# Substitutions in a minibinder against a Sulfolobaceae peptidase A2 domain-containing protein

The target was a peptidase A2 domain-containing protein from Sulfolobaceae, possibly represented by just one domain.

Target sequence: MSKERKNTDILVFPFSEIFGNKVPLIDIFIECPSIGSMIKMKGLIDTGSRYTLLDEEKALYCFNNLDSRYHDLAVINGALTKRYLIKIKLGNSELDVPVSLFSLHSLSLPVVPEIILGREDFLEKFIVTLYKSHFITIYLD

Starting minibinder (78 residues): SERPALSPEQQKELARHIKELQGIRIRRIYVIFDGRVVSDYEIPEEHQDLLHENSEVSIVDGALRIYIKKTGKEVVLR

Predicted starting complex, target first:
């Protein structure tokens, strides 16, 4: 005889308000070997992105040799692009997430996320809800 | 400068959000602000089923209050 009880812990993040805009940024941590610890990042929940995109400057700060973390190739914006496995911490959960590097600090944007959290290798691992423009909720199993 | 914890208005909206969660028994709610856990509400096992349906939920000064209509009891979590 088995008992089945499904109990869920949830993480709740308020939206960030930036120049009058409510932006669905969550707080995550990535490994940063150059300083021997994890570093906090603001990650954009982006259902419009298939892949997870890490800011190039942050990656170069944290990692000496990204080639040793090579995972595969993905087609991003019509080009074959390398992806690298990095460790991400979300609440008490740790994940190995393939990321591509992009210059996210680029240019005319008033606010730049440090990582864009895409569908295939991040969002699909969780039930993620947006409660109006107030909260992002992530369900941990 | 550091951002403060959730404002009273954010706490009101969070209580509404929690009341509207459905379909899953909720054991624990972590509220994360600027990378830090600002609230850690562990729902007692006997009340995890009733959070959404027969309860009134509020947050006052960071404390989650769950009034359970069926029993008339209030659970207060910090």

The site centred on a target strand running from Thr8 to Pro14. Binder residues 25–32 paired with it through backbone hydrogen bonds, and the following loop reached target Asp27 and Lys40. The binder's first helix lay against target Tyr131, His134 and Phe135.

All structures and binding effects were computational predictions rather than measurements. Throughout, substituted residues belong to the binder and their contact partners to the target.

## Mutant 1

Tyr30, a strand residue resting on target Leu11 and backbone-paired with Ile10 and Val12, was changed to Arg. The mutant was expected to be a stronger binder and became the best design so far. Arginine kept those contacts and added a salt bridge to Asp9 and a hydrogen bond to Asn92, which probably explained the gain.

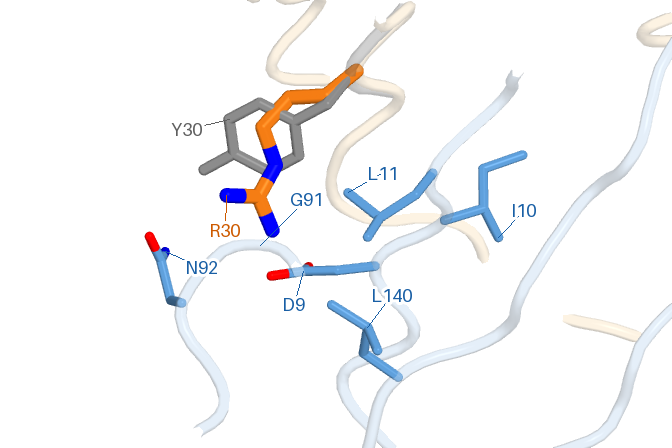
Tyr30 to Arg (old side chain gray, new orange), with target residues including Asp9, Leu11 and Asn92 in blue. In every panel, a dashed line is a polar contact in that particular model; the text goes by what most predictions agree on, which may be fewer bonds.

## Mutant 2

His17 to Arg and Glu20 to Ser altered the first helix. His17 had contacted target Tyr131, Phe135 and Thr137, while Glu20 grazed Tyr131. Predicted binding was about the same, and neither substitution was kept. Arg17 stayed on Tyr131 and hydrogen-bonded to Thr129, perhaps an even exchange.

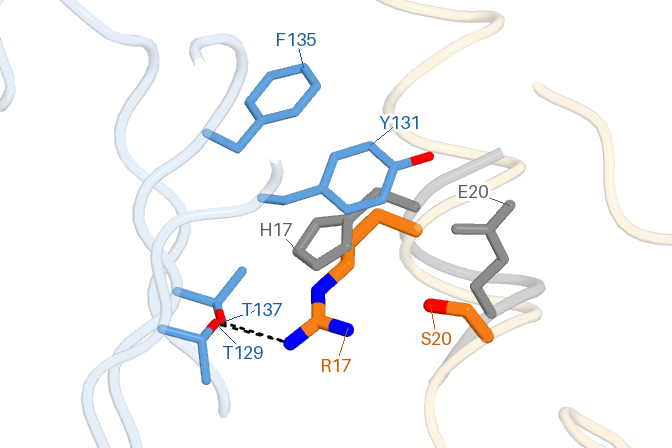
His17 to Arg and Glu20 to Ser, near target Thr129 and Tyr131.

## Mutant 3

His17 to Glu was paired with Ile29 to Met, at a strand position touching target Ile10. This mutant was expected to bind about as well as mutant 1, which was retained. Glu17 kept only Tyr131, while Met29 reached both Ile10 and Val12, possibly compensating.

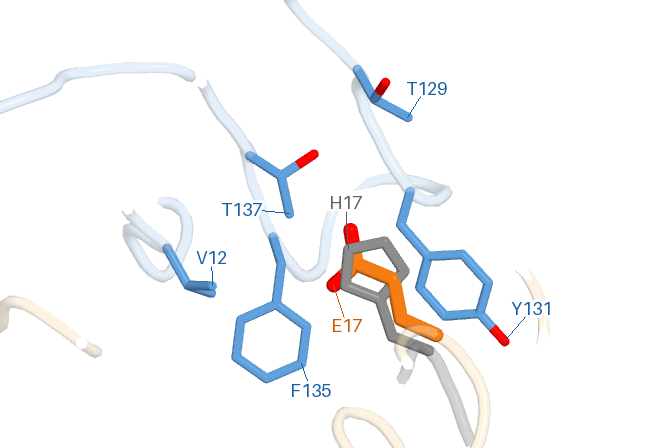
His17 to Glu, near target Tyr131, Phe135 and Thr137.

## Mutant 4

Leu6, a loop residue brushing target Pro14, became Arg. A much weaker binder was expected. Arginine found no stable contact, and its charge may have suited the nonpolar surface around Pro14 and Phe135 poorly, although the contacts hardly explained so large an effect.

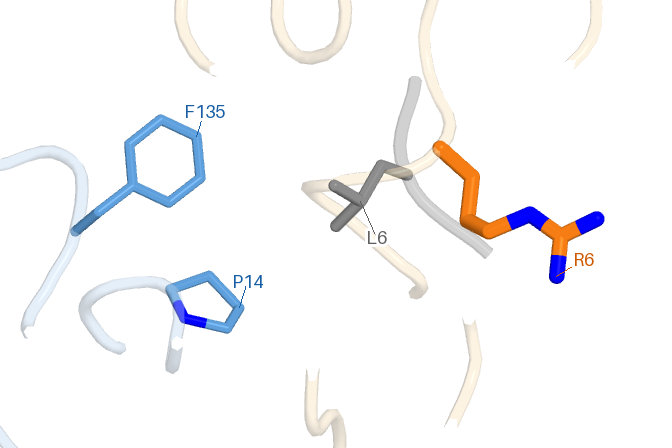
Leu6 to Arg, near target Pro14 and Phe135.

## Mutant 5

The substitutions were Leu14 to Val, Arg16 to Gln, Arg28 to Val and Ile32 to Leu. The original side chains lay by target Phe135, Lys132, Asp9 and Phe13, respectively. The mutant was expected to be a far weaker binder. It could not be placed reliably on the target, leaving the cause unresolved.

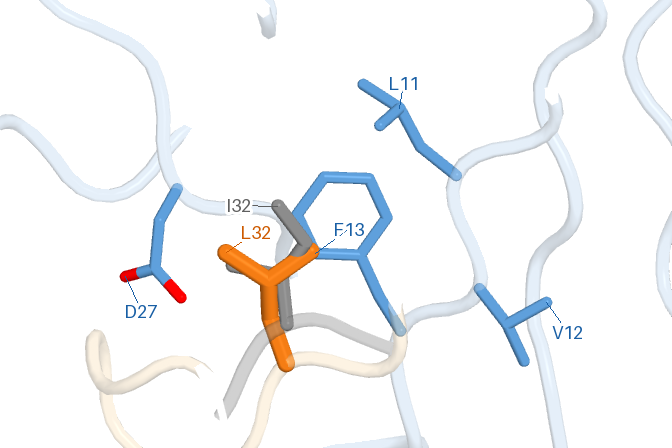
Ile32 to Leu, near target Leu11 and Phe13.

## Mutant 6

Leu21 to Trp enlarged a loop residue that skimmed target Ile10 and Tyr139, and Glu56 to Asp altered one without stable target contacts. Expected to be a stronger binder, this became the best design so far. Trp21 lay against Ile10 and Thr137, and binder Glu9 and Gln10 gained contacts with His134. The added packing may have helped, but neither substitution was tested alone.

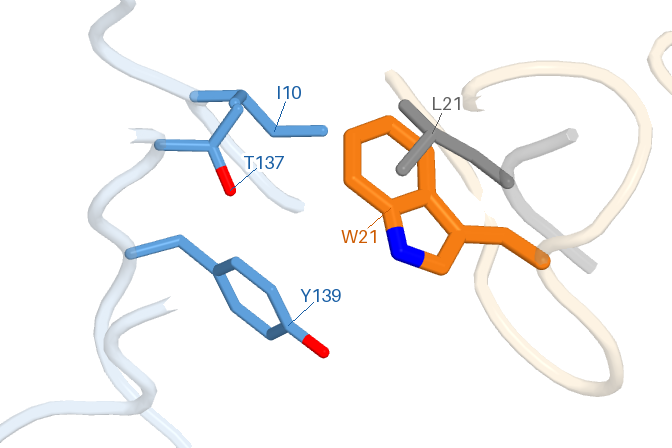
Leu21 to Trp, near target Ile10, Thr137 and Tyr139.

## Mutant 7

Arg28 to Leu accompanied Asp34 to His. Arg28 had touched target Asp9 and backbone-paired with Thr8 and Ile10, while loop residue Asp34 formed a salt bridge with Lys40. The result was expected to be a weaker binder than mutant 6. Leu28 lost the Thr8 bond and His34 lost Lys40, and either loss could have contributed.

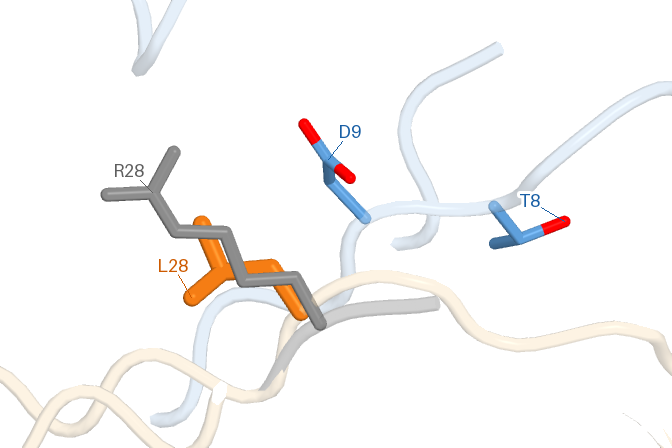
Arg28 to Leu, near target Thr8 and Asp9.

## Mutant 8

This mutant combined Glu13 to Pro, Glu20 to Gly, Arg25 to Glu and Asp34 to Asn. Glu13 and Asp34 had formed salt bridges with target Lys132 and Lys40, Glu20 grazed Tyr131, and Arg25 hydrogen-bonded to Asn7. Much weaker binding was predicted. Both bridges disappeared, although Glu25 gained one with Arg5. Proline and glycine may also have destabilized the helix.

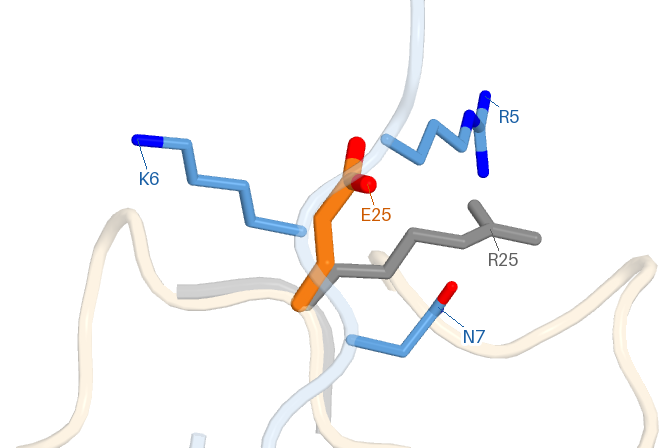
Arg25 to Glu, near target Arg5, Lys6 and Asn7.

## Mutant 9

Ile24, on target Tyr139, became Met, and Arg30, on Leu11, reverted to Tyr. The pair was expected to give a much weaker binder. Met24 added contact with Thr8 and Tyr30 preserved strand pairing, but binder Leu6, Glu9 and Gln10 lost contacts. Removing the positive charge near target Asp9 probably contributed, consistent with mutant 1.

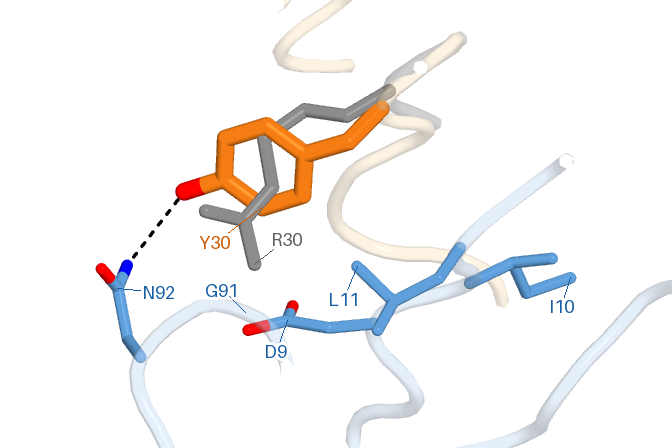
Arg30 to Tyr, near target Asp9, Leu11 and Asn92.

## Mutant 10

Gln10 to Glu, Trp21 to Gln, Ser39 to His and Leu51 to Trp were introduced together. Gln10 had contacted target His134, Trp21 touched Ile10 and Thr137, and the others lacked stable contacts. This mutant was expected to be a stronger binder than mutant 6, and all four substitutions were carried forward.

Glu10 stayed on His134, Gln21 rested on Tyr139, and positions 39 and 51 remained unengaged. Binder Leu6 reached Phe135, while Glu13 and Arg16 hydrogen-bonded to target His134 and Tyr131. The helix may have settled more favorably, but no single substitution could be credited.

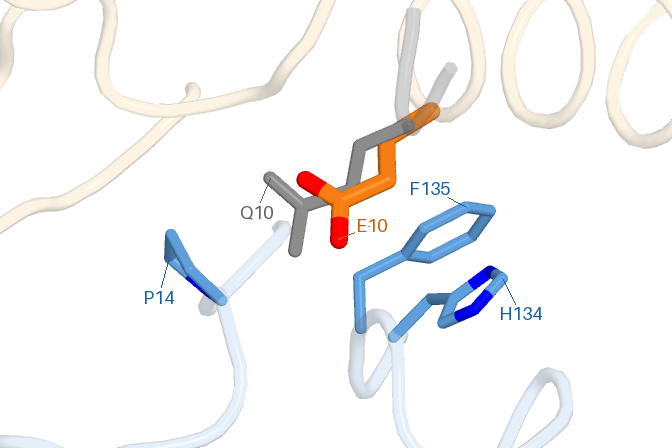
Gln10 to Glu, near target Pro14, His134 and Phe135.

## Mutant 11

Glu9 to Lys and Ile24 to Lys altered peripheral residues, while Arg27 to Glu and Ile32 to Glu replaced partners of target Asp9 and of Leu11 and Phe13, respectively. A far weaker binder than mutant 10 was expected. Lys9 sat near Lys132 and Glu27 near Asp9, suggesting repulsion between like charges. Both salt bridges to Asp9 vanished, and Glu32 lost the hydrophobic contact with Leu11.

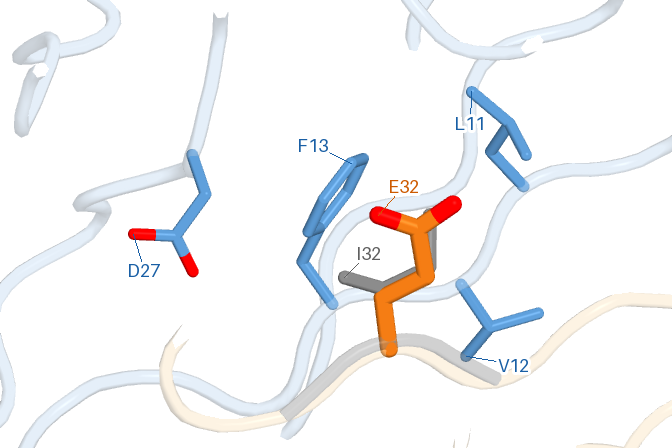
Ile32 to Glu, near target Leu11, Phe13 and Asp27.

## Mutant 12

Ile24, in light contact with target Thr8 and Tyr139, became Asn. This was expected to make a weaker binder. Asn24 only grazed Lys6 and Thr8, and several helix contacts shifted. Isoleucine may have helped position the loop beside Tyr139.

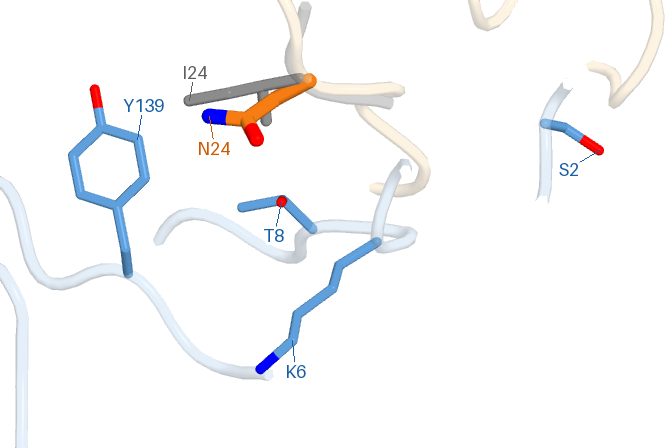
Ile24 to Asn, near target Lys6, Thr8 and Tyr139.

## Mutant 13

The substitutions were Gln21 to Leu, Arg27 to Lys, Arg30 to Tyr and Val31 to Ile. Gln21 had touched target Tyr139, both arginines bridged to Asp9, and Val31 rested on Val12. Predicted binding weakened. Leu21 kept Tyr139, but Ile31 loosened from Val12 and both bridges were lost, suggesting that lysine's charge alone could not hold Asp9.

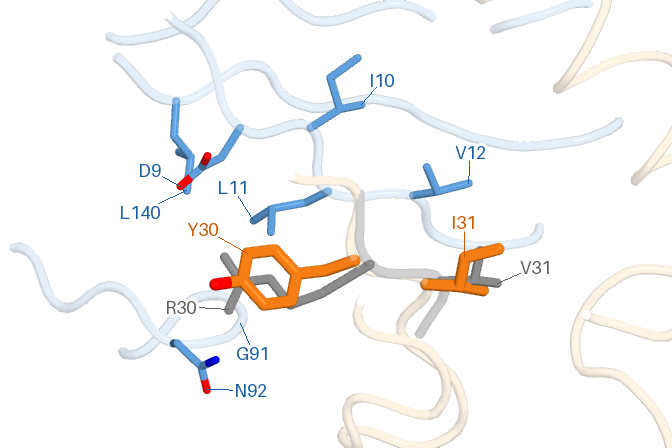
Arg30 to Tyr and Val31 to Ile, near target Asp9, Leu11 and Val12.

## Mutant 14

Leu6, now against target Pro14 and Phe135, became Lys, and Gly35, whose backbone bonded to Asp27, became Asn. The mutant was expected to be a much weaker binder. Lys6 made only glancing contacts. Asn35 touched Asp27 and Lys40, but binder Asp34 lost its bonds to Lys40. As in mutant 4, charge at position 6 was a plausible cause.

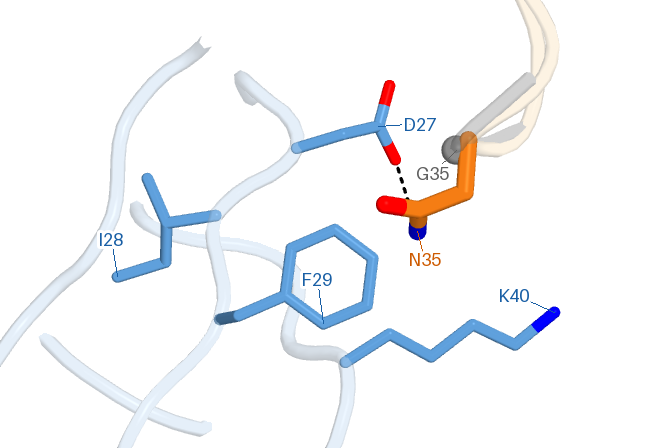
Gly35 to Asn, near target Asp27 and Lys40.

## Mutant 15

Leu6 to Phe, Glu13 to Trp, Arg28 to Lys and Val31 to Leu altered residues contacting target Pro14, Lys132, Asp9 and Val12, respectively. A weaker binder was expected. Lys28 and Leu31 kept their contacts, and Phe6 moved off Phe135 toward Val12 and Phe13. The loss of salt bridges from binder positions 13 and 30 may have outweighed the new aromatic packing.

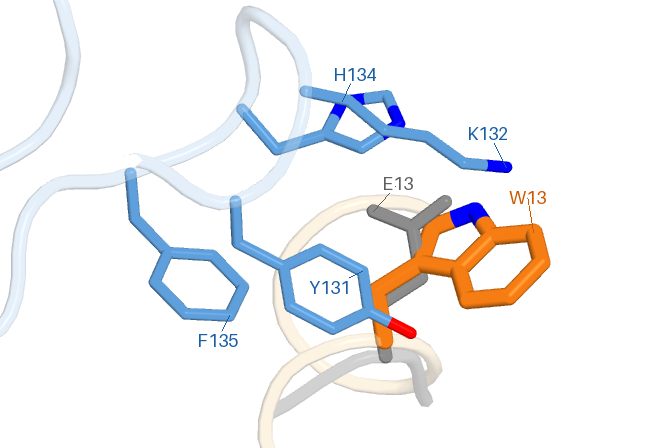
Glu13 to Trp, near target Tyr131, Lys132 and His134.

## Mutant 16

This mutant carried Glu13 to Met, Arg16 to Ile, Arg27 to Tyr and Gly35 to Arg. The originals made polar contacts with target Lys132, Tyr131, Asp9 and Asp27, respectively. It was expected to be a far weaker binder. Arg35 made extensive contacts, including a salt bridge to Glu114, but these apparently failed to offset the bridges lost from binder positions 13, 27 and 34.

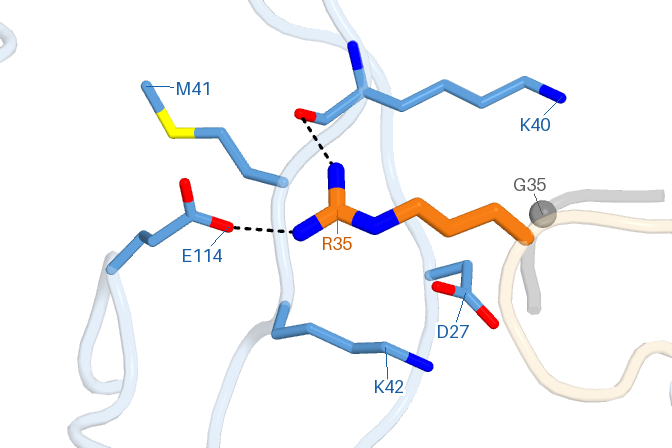
Gly35 to Arg, near target Asp27, Lys40, Lys42 and Glu114.

## Mutant 17

Glu10, against target His134, reverted to Gln. Expected binding was essentially unchanged, and Glu10 was retained. Glutamine made the same contact, suggesting that charge here mattered little and that mutant 10 owed its gain to other substitutions.

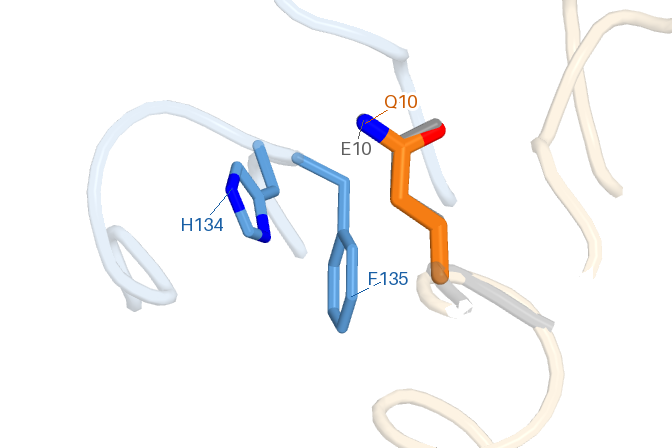
Glu10 to Gln, near target His134 and Phe135.

## Mutant 18

His17 to Leu and Arg25 to Glu replaced hydrogen-bond partners of target Tyr139 and Asn7. The mutant was expected to be a weaker binder. Leu17 still touched Tyr131 and Glu25 kept its backbone pairing with Thr8, but the bonds to Tyr139 and Asn7 were gone, a possible reason for the decline.

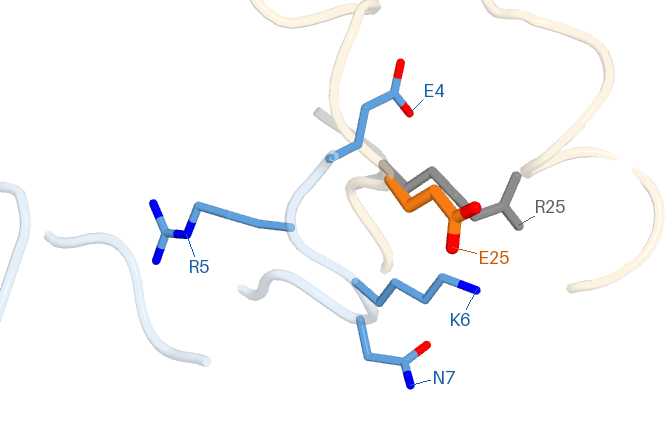
Arg25 to Glu, near target Arg5, Lys6 and Asn7.

## Mutant 19

Ile24 to Asp, Arg27 to Leu, Arg30 to Tyr and Asp34 to Asn were combined. Ile24 had brushed target Thr8 and Tyr139, the arginines bridged to Asp9, and Asp34 bridged to Lys40. A weaker binder was expected. Backbone pairing survived while all three bridges disappeared, suggesting that the charged side chains reinforced it.

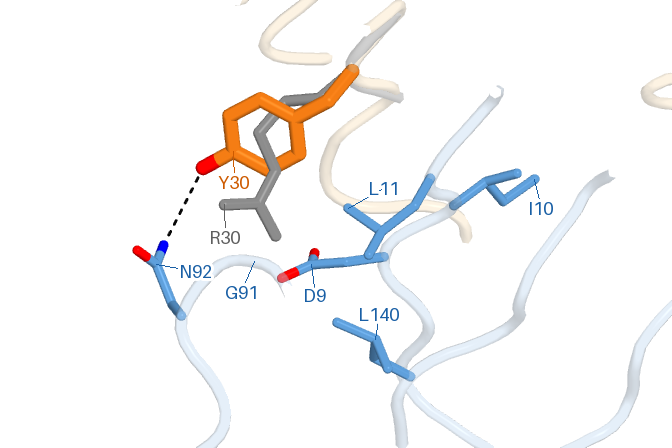
Arg30 to Tyr, near target Asp9, Leu11 and Asn92.

## Final design and target preferences

Mutant 10 was best overall and was expected to be a much stronger binder than the starting design. It carried Gln10 to Glu, Leu21 to Gln, Tyr30 to Arg, Ser39 to His, Leu51 to Trp and Glu56 to Asp.

Final sequence: SERPALSPEEQKELARHIKEQQGIRIRRIRVIFDGRVVHDYEIPEEHQDLWHENSDVSIVDGALRIYIKKTGKEVVLR

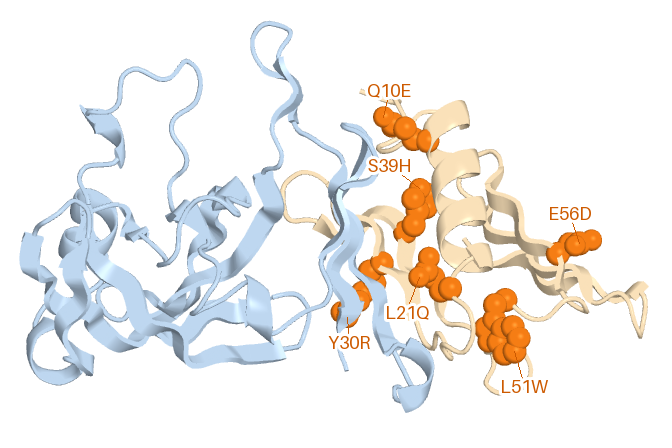
The final complex, with the target pale blue, the binder pale orange and side chains differing from the start as orange spheres.

The predictions favored a binder strand paired with target Thr8, Ile10 and Val12 and supported by complementary charges. Arg30 facing target Asp9 had the clearest support. Binder Arg27, Glu13 and Asp34 bridged to Asp9, Lys132 and Lys40, respectively, although they were varied only in combinations.

The favored design also placed aliphatic side chains on nonpolar surfaces: binder Leu6 on Pro14 and Phe135, Leu14 and Val31 on Val12, Ile32 on Leu11 and Phe13, and Ile24 beside Tyr139. Binder positions 10, 17 and 21 appeared more tolerant.

The predictions disfavored positive charge at binder position 6, Asn at 24 and Tyr at 30. Less directly, they argued against acidic residues at 25, 27 or 32, helix-breaking residues in the first helix, and larger replacements for Gly35, which coincided with loss of the salt bridge to target Lys40.